# Side-chain variants of a minibinder against ParE

Our target is the plasmid stabilization system protein ParE, from Burkholderiales.

Target sequence: MAALQWYLSDGGPAVAARFGQAVEQATQLLASMPQLGTPSHASPTRGWPLKRFPFTLVYRVQGERLTVIAVAHQSREPGYWVGRG

Starting binder: SPLPIEVSEEALAQLNPRERRGYEASLRRVRRRAAGRVSAEELARKLRPVAYVFLIRAHMRRRREARQ

This is the structural model for those sequences.
Amino acid sequence: MAALQWYLSDGGPAVAARFGQAVEQATQLLASMPQLGTPSHASPTRGWPLKRFPFTLVYRVQGERLTVIAVAHQSREPGYWVGRG
Amino acid sequence: SPLPIEVSEEALAQLNPRERRGYEASLRRVRRRAAGRVSAEELARKLRPVAYVFLIRAHMRRRREARQ
């Protein structure tokens, strides 16, 4: 909701431009260095936070391509049940 | 060398019908603004944020549903 609202609001062009830049910067970096994202031990995915936005790109390397499988909002939801092994 | 980047079919399949219609409408708007004046790679860069916006919407909807 929030990100699309930014594209449509009175300040939408500026926020949309910043979101596009953050996406482009992240994807250019990950395309060059796919191992930079934080690995998940539960799945073959990695996470990379979007600069200045509360979102994380969730991706994996499949064959010779980087595939984005989700964009997650990083909630401050406690992960207390995800114990430290 | 840099890897090609794409949004997975599995991710896009998570959009509900309303989100899918909004996504497709937004893609049409971006393509219209580009008007064929940019390379395929530059067009892909302009289209990519649209997909991510709608993935965020789907994520937030799923979180809301899971909270119940």

All structures and binding effects here are computed predictions that only experiments could confirm.

## Leu3 to Phe and Tyr52 to Ser

We begin with Leu3 to Phe and Tyr52 to Ser, and this mutant greatly underperforms the start in silico. Originally, binder Leu3 lies in a loop against target Pro34 and Glu64, while Tyr52, on the binder's third helix, covers a largely hydrophobic patch including target Phe19, Val23 and Val68. The mutant cannot be placed reliably. Serine probably leaves that patch bare, although either mutation could be responsible.

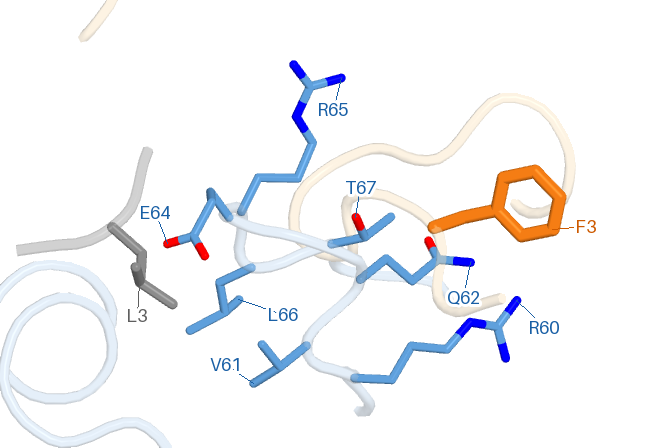
Leu3 to Phe laid onto the starting pose near target Val61, Glu64 and Leu66, with the old side chain gray, the new one orange and target residues blue. Each close-up shows one of several predicted models, with close polar atoms joined by dashes; the discussion ignores those that don't recur across predictions.

## Leu3 to Ile and Ser8 to Leu

Pairing Leu3 to Ile with Ser8 to Leu also underperforms badly. These loop residues flank the binder's short strand and form backbone hydrogen bonds with target Ala31 and Val68, respectively. No dependable pose emerges afterward, perhaps because altered branching or extra bulk keeps the backbones apart.

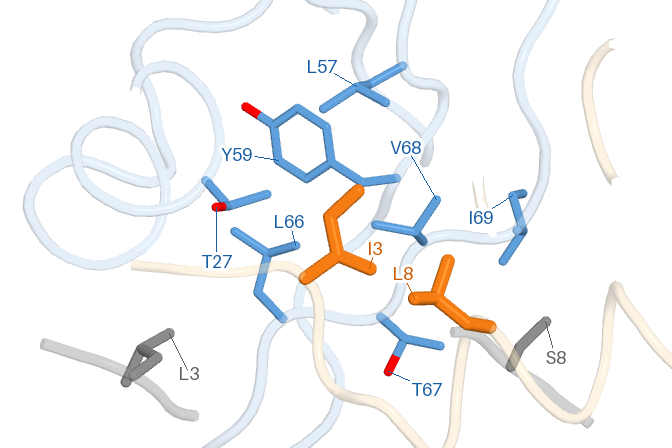
Leu3 to Ile and Ser8 to Leu laid onto the starting pose near target Leu66, Val68 and Ile69.

## Ile5 to Arg and Val7 to Ser

Within the strand, Ile5 to Arg with Val7 to Ser underperforms by a wide margin. Binder Ile5 rests on target Thr27, Leu66 and Val68, whereas Val7 only grazes the surface. The mutant's placement is uncertain, but a charge likely suits this mostly nonpolar spot poorly.

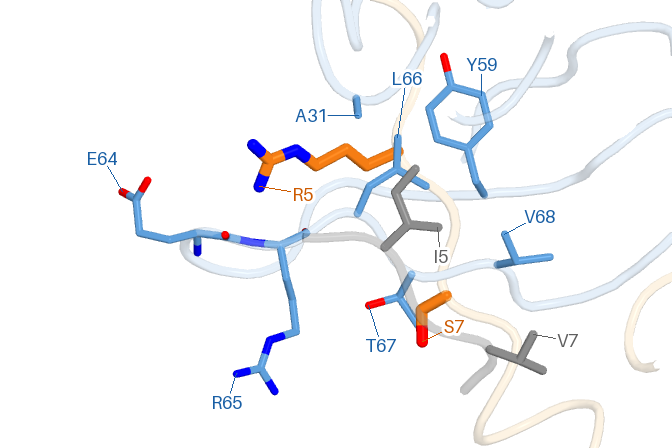
Ile5 to Arg and Val7 to Ser laid onto the starting pose near target Ala31, Leu66 and Val68.

## Val53 to Ile

Val53 to Ile, on the third helix, performs on a par with the start. The larger side chain keeps target Phe19 and trades target Leu4 for Tyr7 and Leu8, apparently an even exchange. The start remains the current lead.

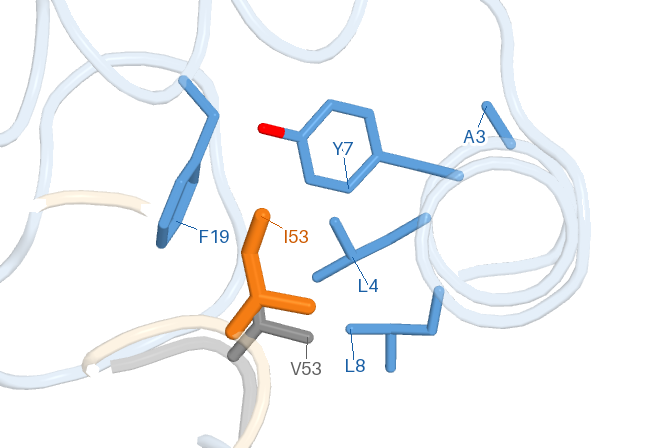
Val53 to Ile beside target Leu4, Tyr7, Leu8 and Phe19.

## Ile5 to Gln and Tyr52 to Glu

With Ile5 to Gln and Tyr52 to Glu, the mutant underperforms severely in silico. Both original residues touch target Thr27 and Val68, one from the strand and one from the helix. We get no trustworthy pose, plausibly because polar replacements are costly to bury there.

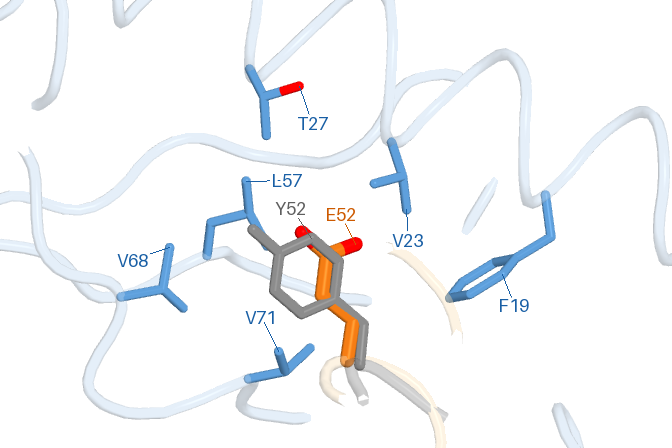
Tyr52 to Glu laid onto the starting pose among target Phe19, Val23, Thr27 and Val68.

## Ala58 to Ser and Arg67 to Ala

Now take Ala58 to Ser and Arg67 to Ala, which together greatly outperform the current lead in silico. Neither third-helix position holds a steady target contact, before or after. Yet the pose shifts: binder Glu6 gains a hydrogen bond to target Thr67, Ile5 trades target Leu66 for Gln28, and binder Ala11 and Arg45 lose contacts. The effect seems indirect, and we cannot assign it to one mutation. Both carry forward.

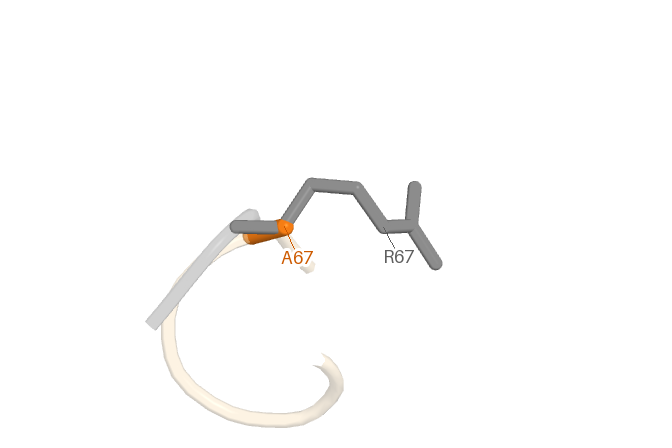
Arg67 to Ala, with the old binder laid onto the new pose and no target residue near enough to draw.

## Leu3 to Pro and Phe54 to Val

Against this new lead, Leu3 to Pro with Phe54 to Val underperforms heavily. Binder Leu3 now nestles among target Pro34, Val61 and Glu64 through Leu66, while helical Phe54 has no lasting contact. The mutant finds no convincing pose. Proline offers less reach and no backbone NH, making it the likelier culprit.

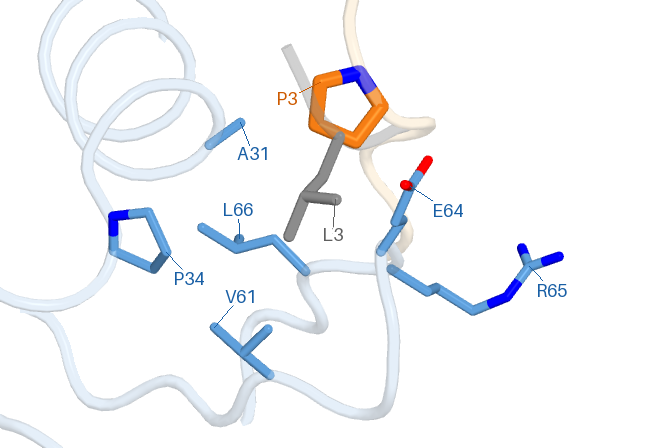
Leu3 to Pro near target Ala31, Pro34, Val61 and Leu66.

## Pro2 to Phe and Arg29 to Phe

The mutant carrying Pro2 to Phe and Arg29 to Phe underperforms sharply. Binder Pro2 touches target Ala31, and Arg29, on the second helix, has no regular target partner. Without a reliable new pose, we cannot tell whether the trouble lies at the interface or within the binder.

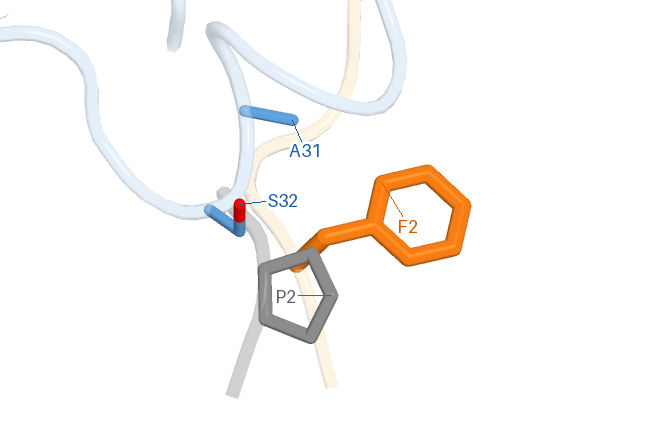
Pro2 to Phe beside target Ala31 and Ser32.

## Arg18 to Lys and Arg48 to Ser

Arg18 to Lys plus Arg48 to Ser strongly underperforms in silico. Binder position 18, on the second helix, hardly engages the target either way. Arg48, on the third, forms a salt bridge with target Glu24. Serine still touches that glutamate but cannot complement its charge, and the binder sits differently. The lost bridge is a reasonable suspect.

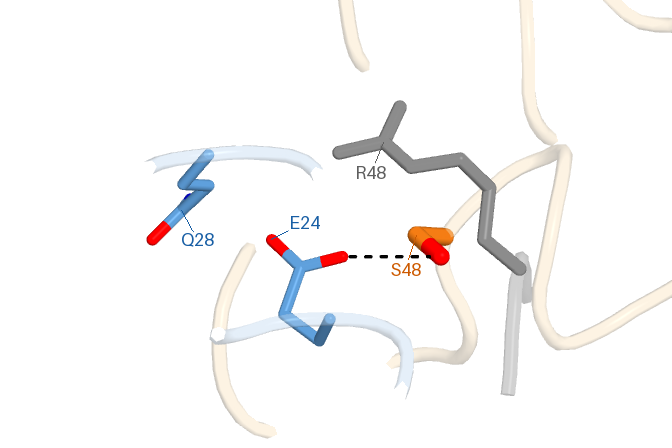
Arg48 to Ser near target Glu24 and Gln28.

## Leu3 to Pro and Glu6 to Thr

Leu3 to Pro returns alongside Glu6 to Thr, and the pair underperforms greatly. Threonine preserves the strand's hydrogen bonds to target Leu66, Thr67 and Val68. Proline loses the backbone bond to target Ala31 and most of leucine's packing, and neighboring Pro2 lets go of Ala31. This again suggests proline is the problem, without isolating it.

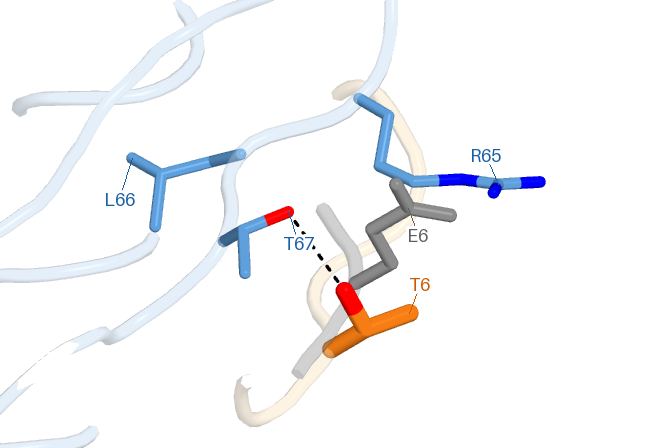
Glu6 to Thr alongside target Arg65, Leu66 and Thr67.

## Glu9 to Pro and Gln14 to Leu

In the first helix, Glu9 to Pro with Gln14 to Leu outperforms the current lead in silico. Neither original residue engages the target consistently, nor does the proline, but leucine now lies against target Arg84. Binder Ile5 regains target Leu66, while His59 loses its packing against target His73. Leucine may exploit arginine's aliphatic stem, and proline may steady the helix start. We keep both.

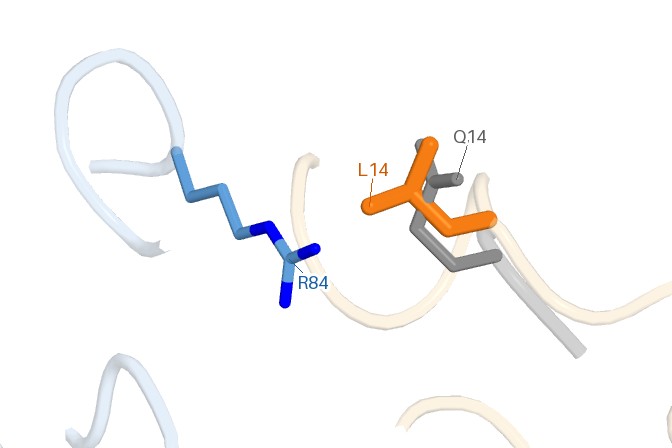
Gln14 to Leu beside target Arg84.

## Ile56 to Ala

On its own, Ile56 to Ala outperforms the current lead. This third-helix residue gives up target Leu8 but still meets Phe19, Phe55 and Val71. Binder Tyr52 gains packing against target Thr27, and Met60 against target Phe55, although the strand loses some contact with Leu66 and Thr67. A smaller side chain may let the helix settle more comfortably against this hydrophobic surface. The alanine stays.

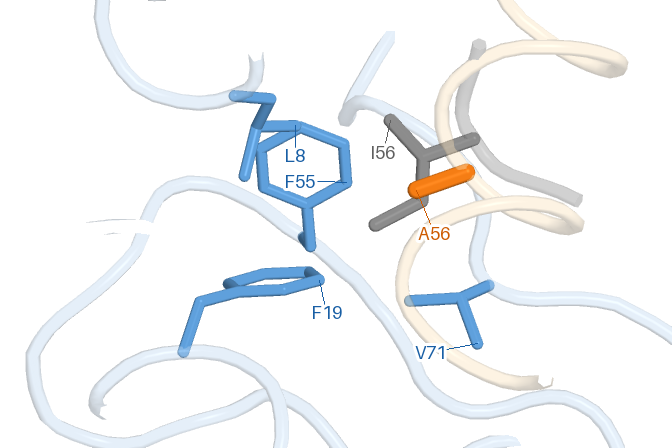
Ile56 to Ala among target Leu8, Phe19, Phe55 and Val71.

## His59 to Asp

His59 to Asp comes out level with the current lead and is not retained. Late in the third helix, histidine touches target Ala72 and Tyr80. Aspartate keeps Ala72 and replaces the tyrosine contact with a hydrogen bond to the backbone of target His73, which may compensate.

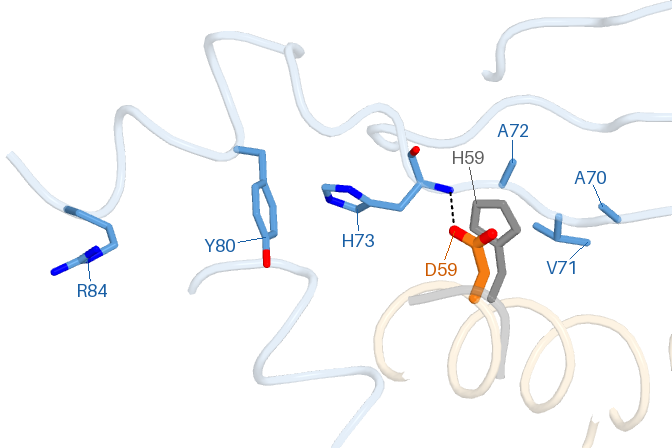
His59 to Asp near target Ala72, His73 and Tyr80.

## Pro4 to Ala and His59 to Glu

Combining Pro4 to Ala with His59 to Glu makes no appreciable difference in silico. In the loop, alanine loses packing against target Arg65 but adds a backbone bond to Glu64. Glutamate keeps histidine's partners, adding a salt bridge to target Arg76 and a hydrogen bond to Tyr80. Such polar contacts may only repay the cost of displacing water. Neither mutation carries forward.

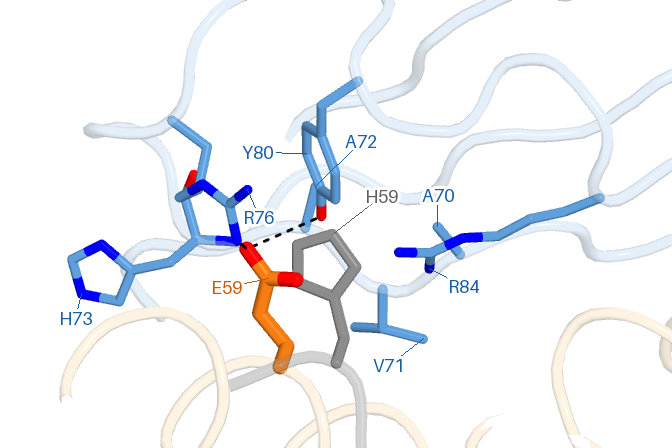
His59 to Glu near target Ala72, Arg76 and Tyr80.

## Arg45 to Thr

With Arg45 to Thr, the mutant roughly matches the current lead, which we keep. Either side chain merely brushes target Gln21, Glu24 and Gln28 from the third helix, so this arginine's charge appears dispensable.

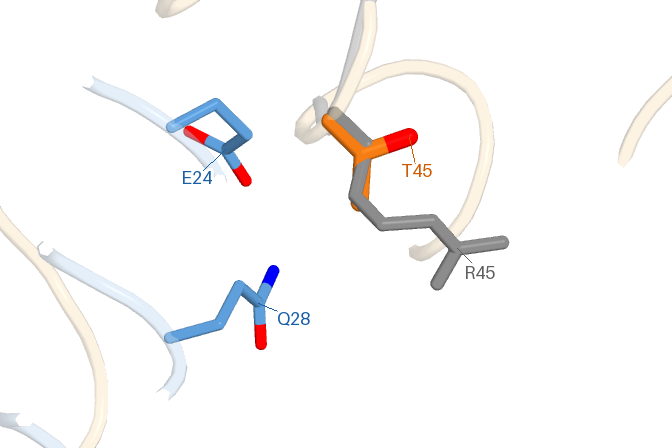
Arg45 to Thr near target Glu24 and Gln28.

## Leu55 to Trp

Leu55 to Trp underperforms in silico. Leucine, on the third helix, only skims target Val68 and Val71, while tryptophan presses against Ala70, Val71 and Ala72. Other contacts appear too, but binder Tyr52 loses packing against target Thr27, and Ala56 against Val71. The bulky ring may win its contacts at its neighbors' expense.

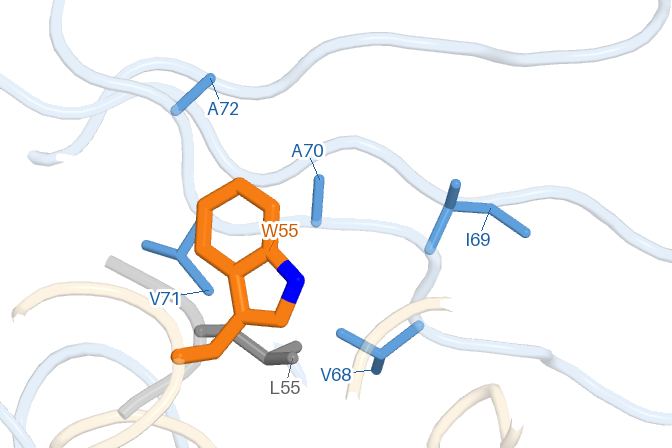
Leu55 to Trp alongside target Val68 through Ala72.

## Val7 to Leu

Back on the strand, Val7 to Leu is essentially a tie, so valine stays. Leucine turns a glancing contact with target Val68 into firmer packing, while binder Tyr52 trades packing against target Thr27 for Val71. These adjustments seem to offer no net benefit.

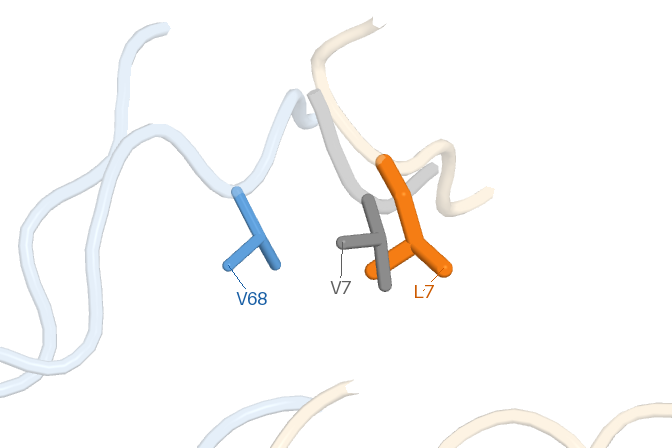
Val7 to Leu beside target Val68.

## Pro49 to Tyr and Arg62 to Ile

Together, Pro49 to Tyr and Arg62 to Ile underperform the current lead. On the third helix, proline sits against target Gly20 and Glu24, whereas tyrosine covers Ala16, Phe19 and Gly20 and bonds to the Ala16 backbone. Isoleucine removes a positive charge near target Arg84 and touches Tyr80. However, binder Tyr52 loses its hold on target Thr27 and its packing against Glu24, which may outweigh those gains.

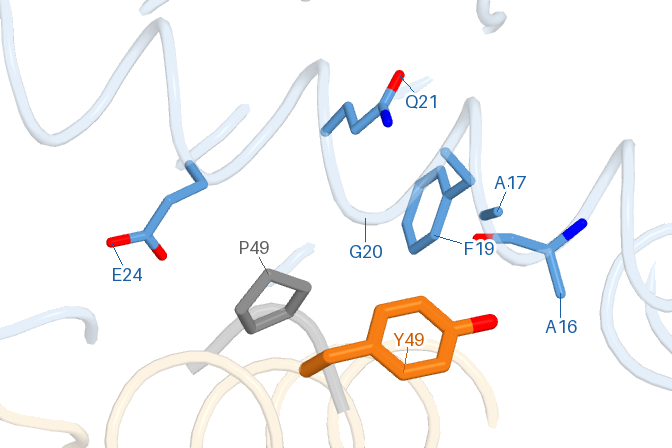
Pro49 to Tyr near target Ala16, Phe19, Gly20 and Glu24.

## Ile5 to Ser and Leu55 to Met

Ile5 to Ser with Leu55 to Met underperforms by a large margin in silico. Binder Ile5 lies against target Thr27, Gln28 and Ala31, whereas Leu55 makes little contact. No reliable pose results. As with the other polar replacements at position 5, lost hydrophobic packing is a plausible cause, though each comes with a second mutation.

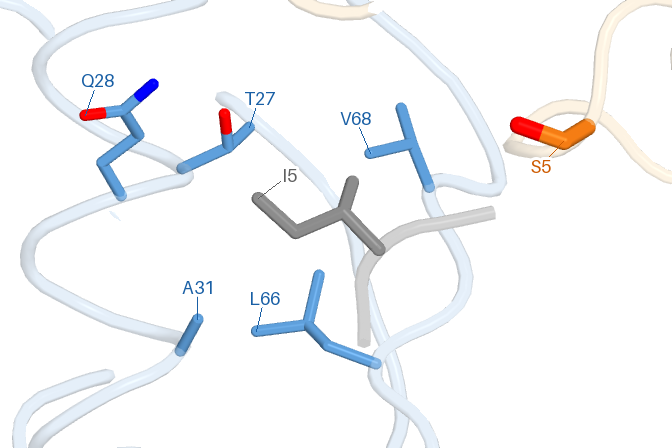
Ile5 to Ser laid onto the current lead's pose near target Thr27, Gln28 and Ala31.

## What ParE wants from a binder

The best design combines Glu9 to Pro, Gln14 to Leu, Ile56 to Ala, Ala58 to Ser and Arg67 to Ala, and it far outperforms the start in silico.

Final binder: SPLPIEVSPEALALLNPRERRGYEASLRRVRRRAAGRVSAEELARKLRPVAYVFLARSHMRRRREAAQ

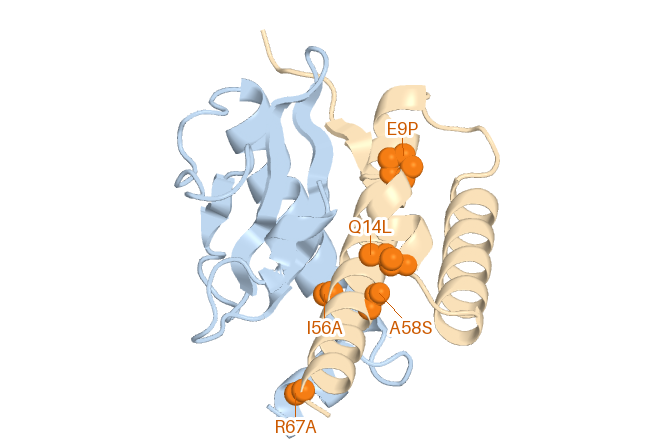
The final complex, with the target pale blue, the binder pale orange and side chains that differ from the start as orange spheres.

The predictions favor a grip in two parts. First, binder residues 3 through 8 form backbone hydrogen bonds with target Ala31, Leu66 and Val68, supported by aliphatic side chains at Leu3 and Ile5. Second, the third helix presents aromatic Tyr52 to target Val23, Thr27 and Val68, positive Arg48 to target Glu24, and small Ala56 to target Phe19, Phe55 and Val71. Of these side-chain preferences, only the alanine is isolated by a single mutation.

Binder positions 7, 45, 53 and 59 tolerate the replacements tried. The predictions disfavor tryptophan at 55 and, judging from paired mutations, proline at 3, polar residues at 5, and loss of the charge at 48 or the ring at 52. Above all, they favor keeping the strand and Tyr52 well seated over adding bulk to make more contacts.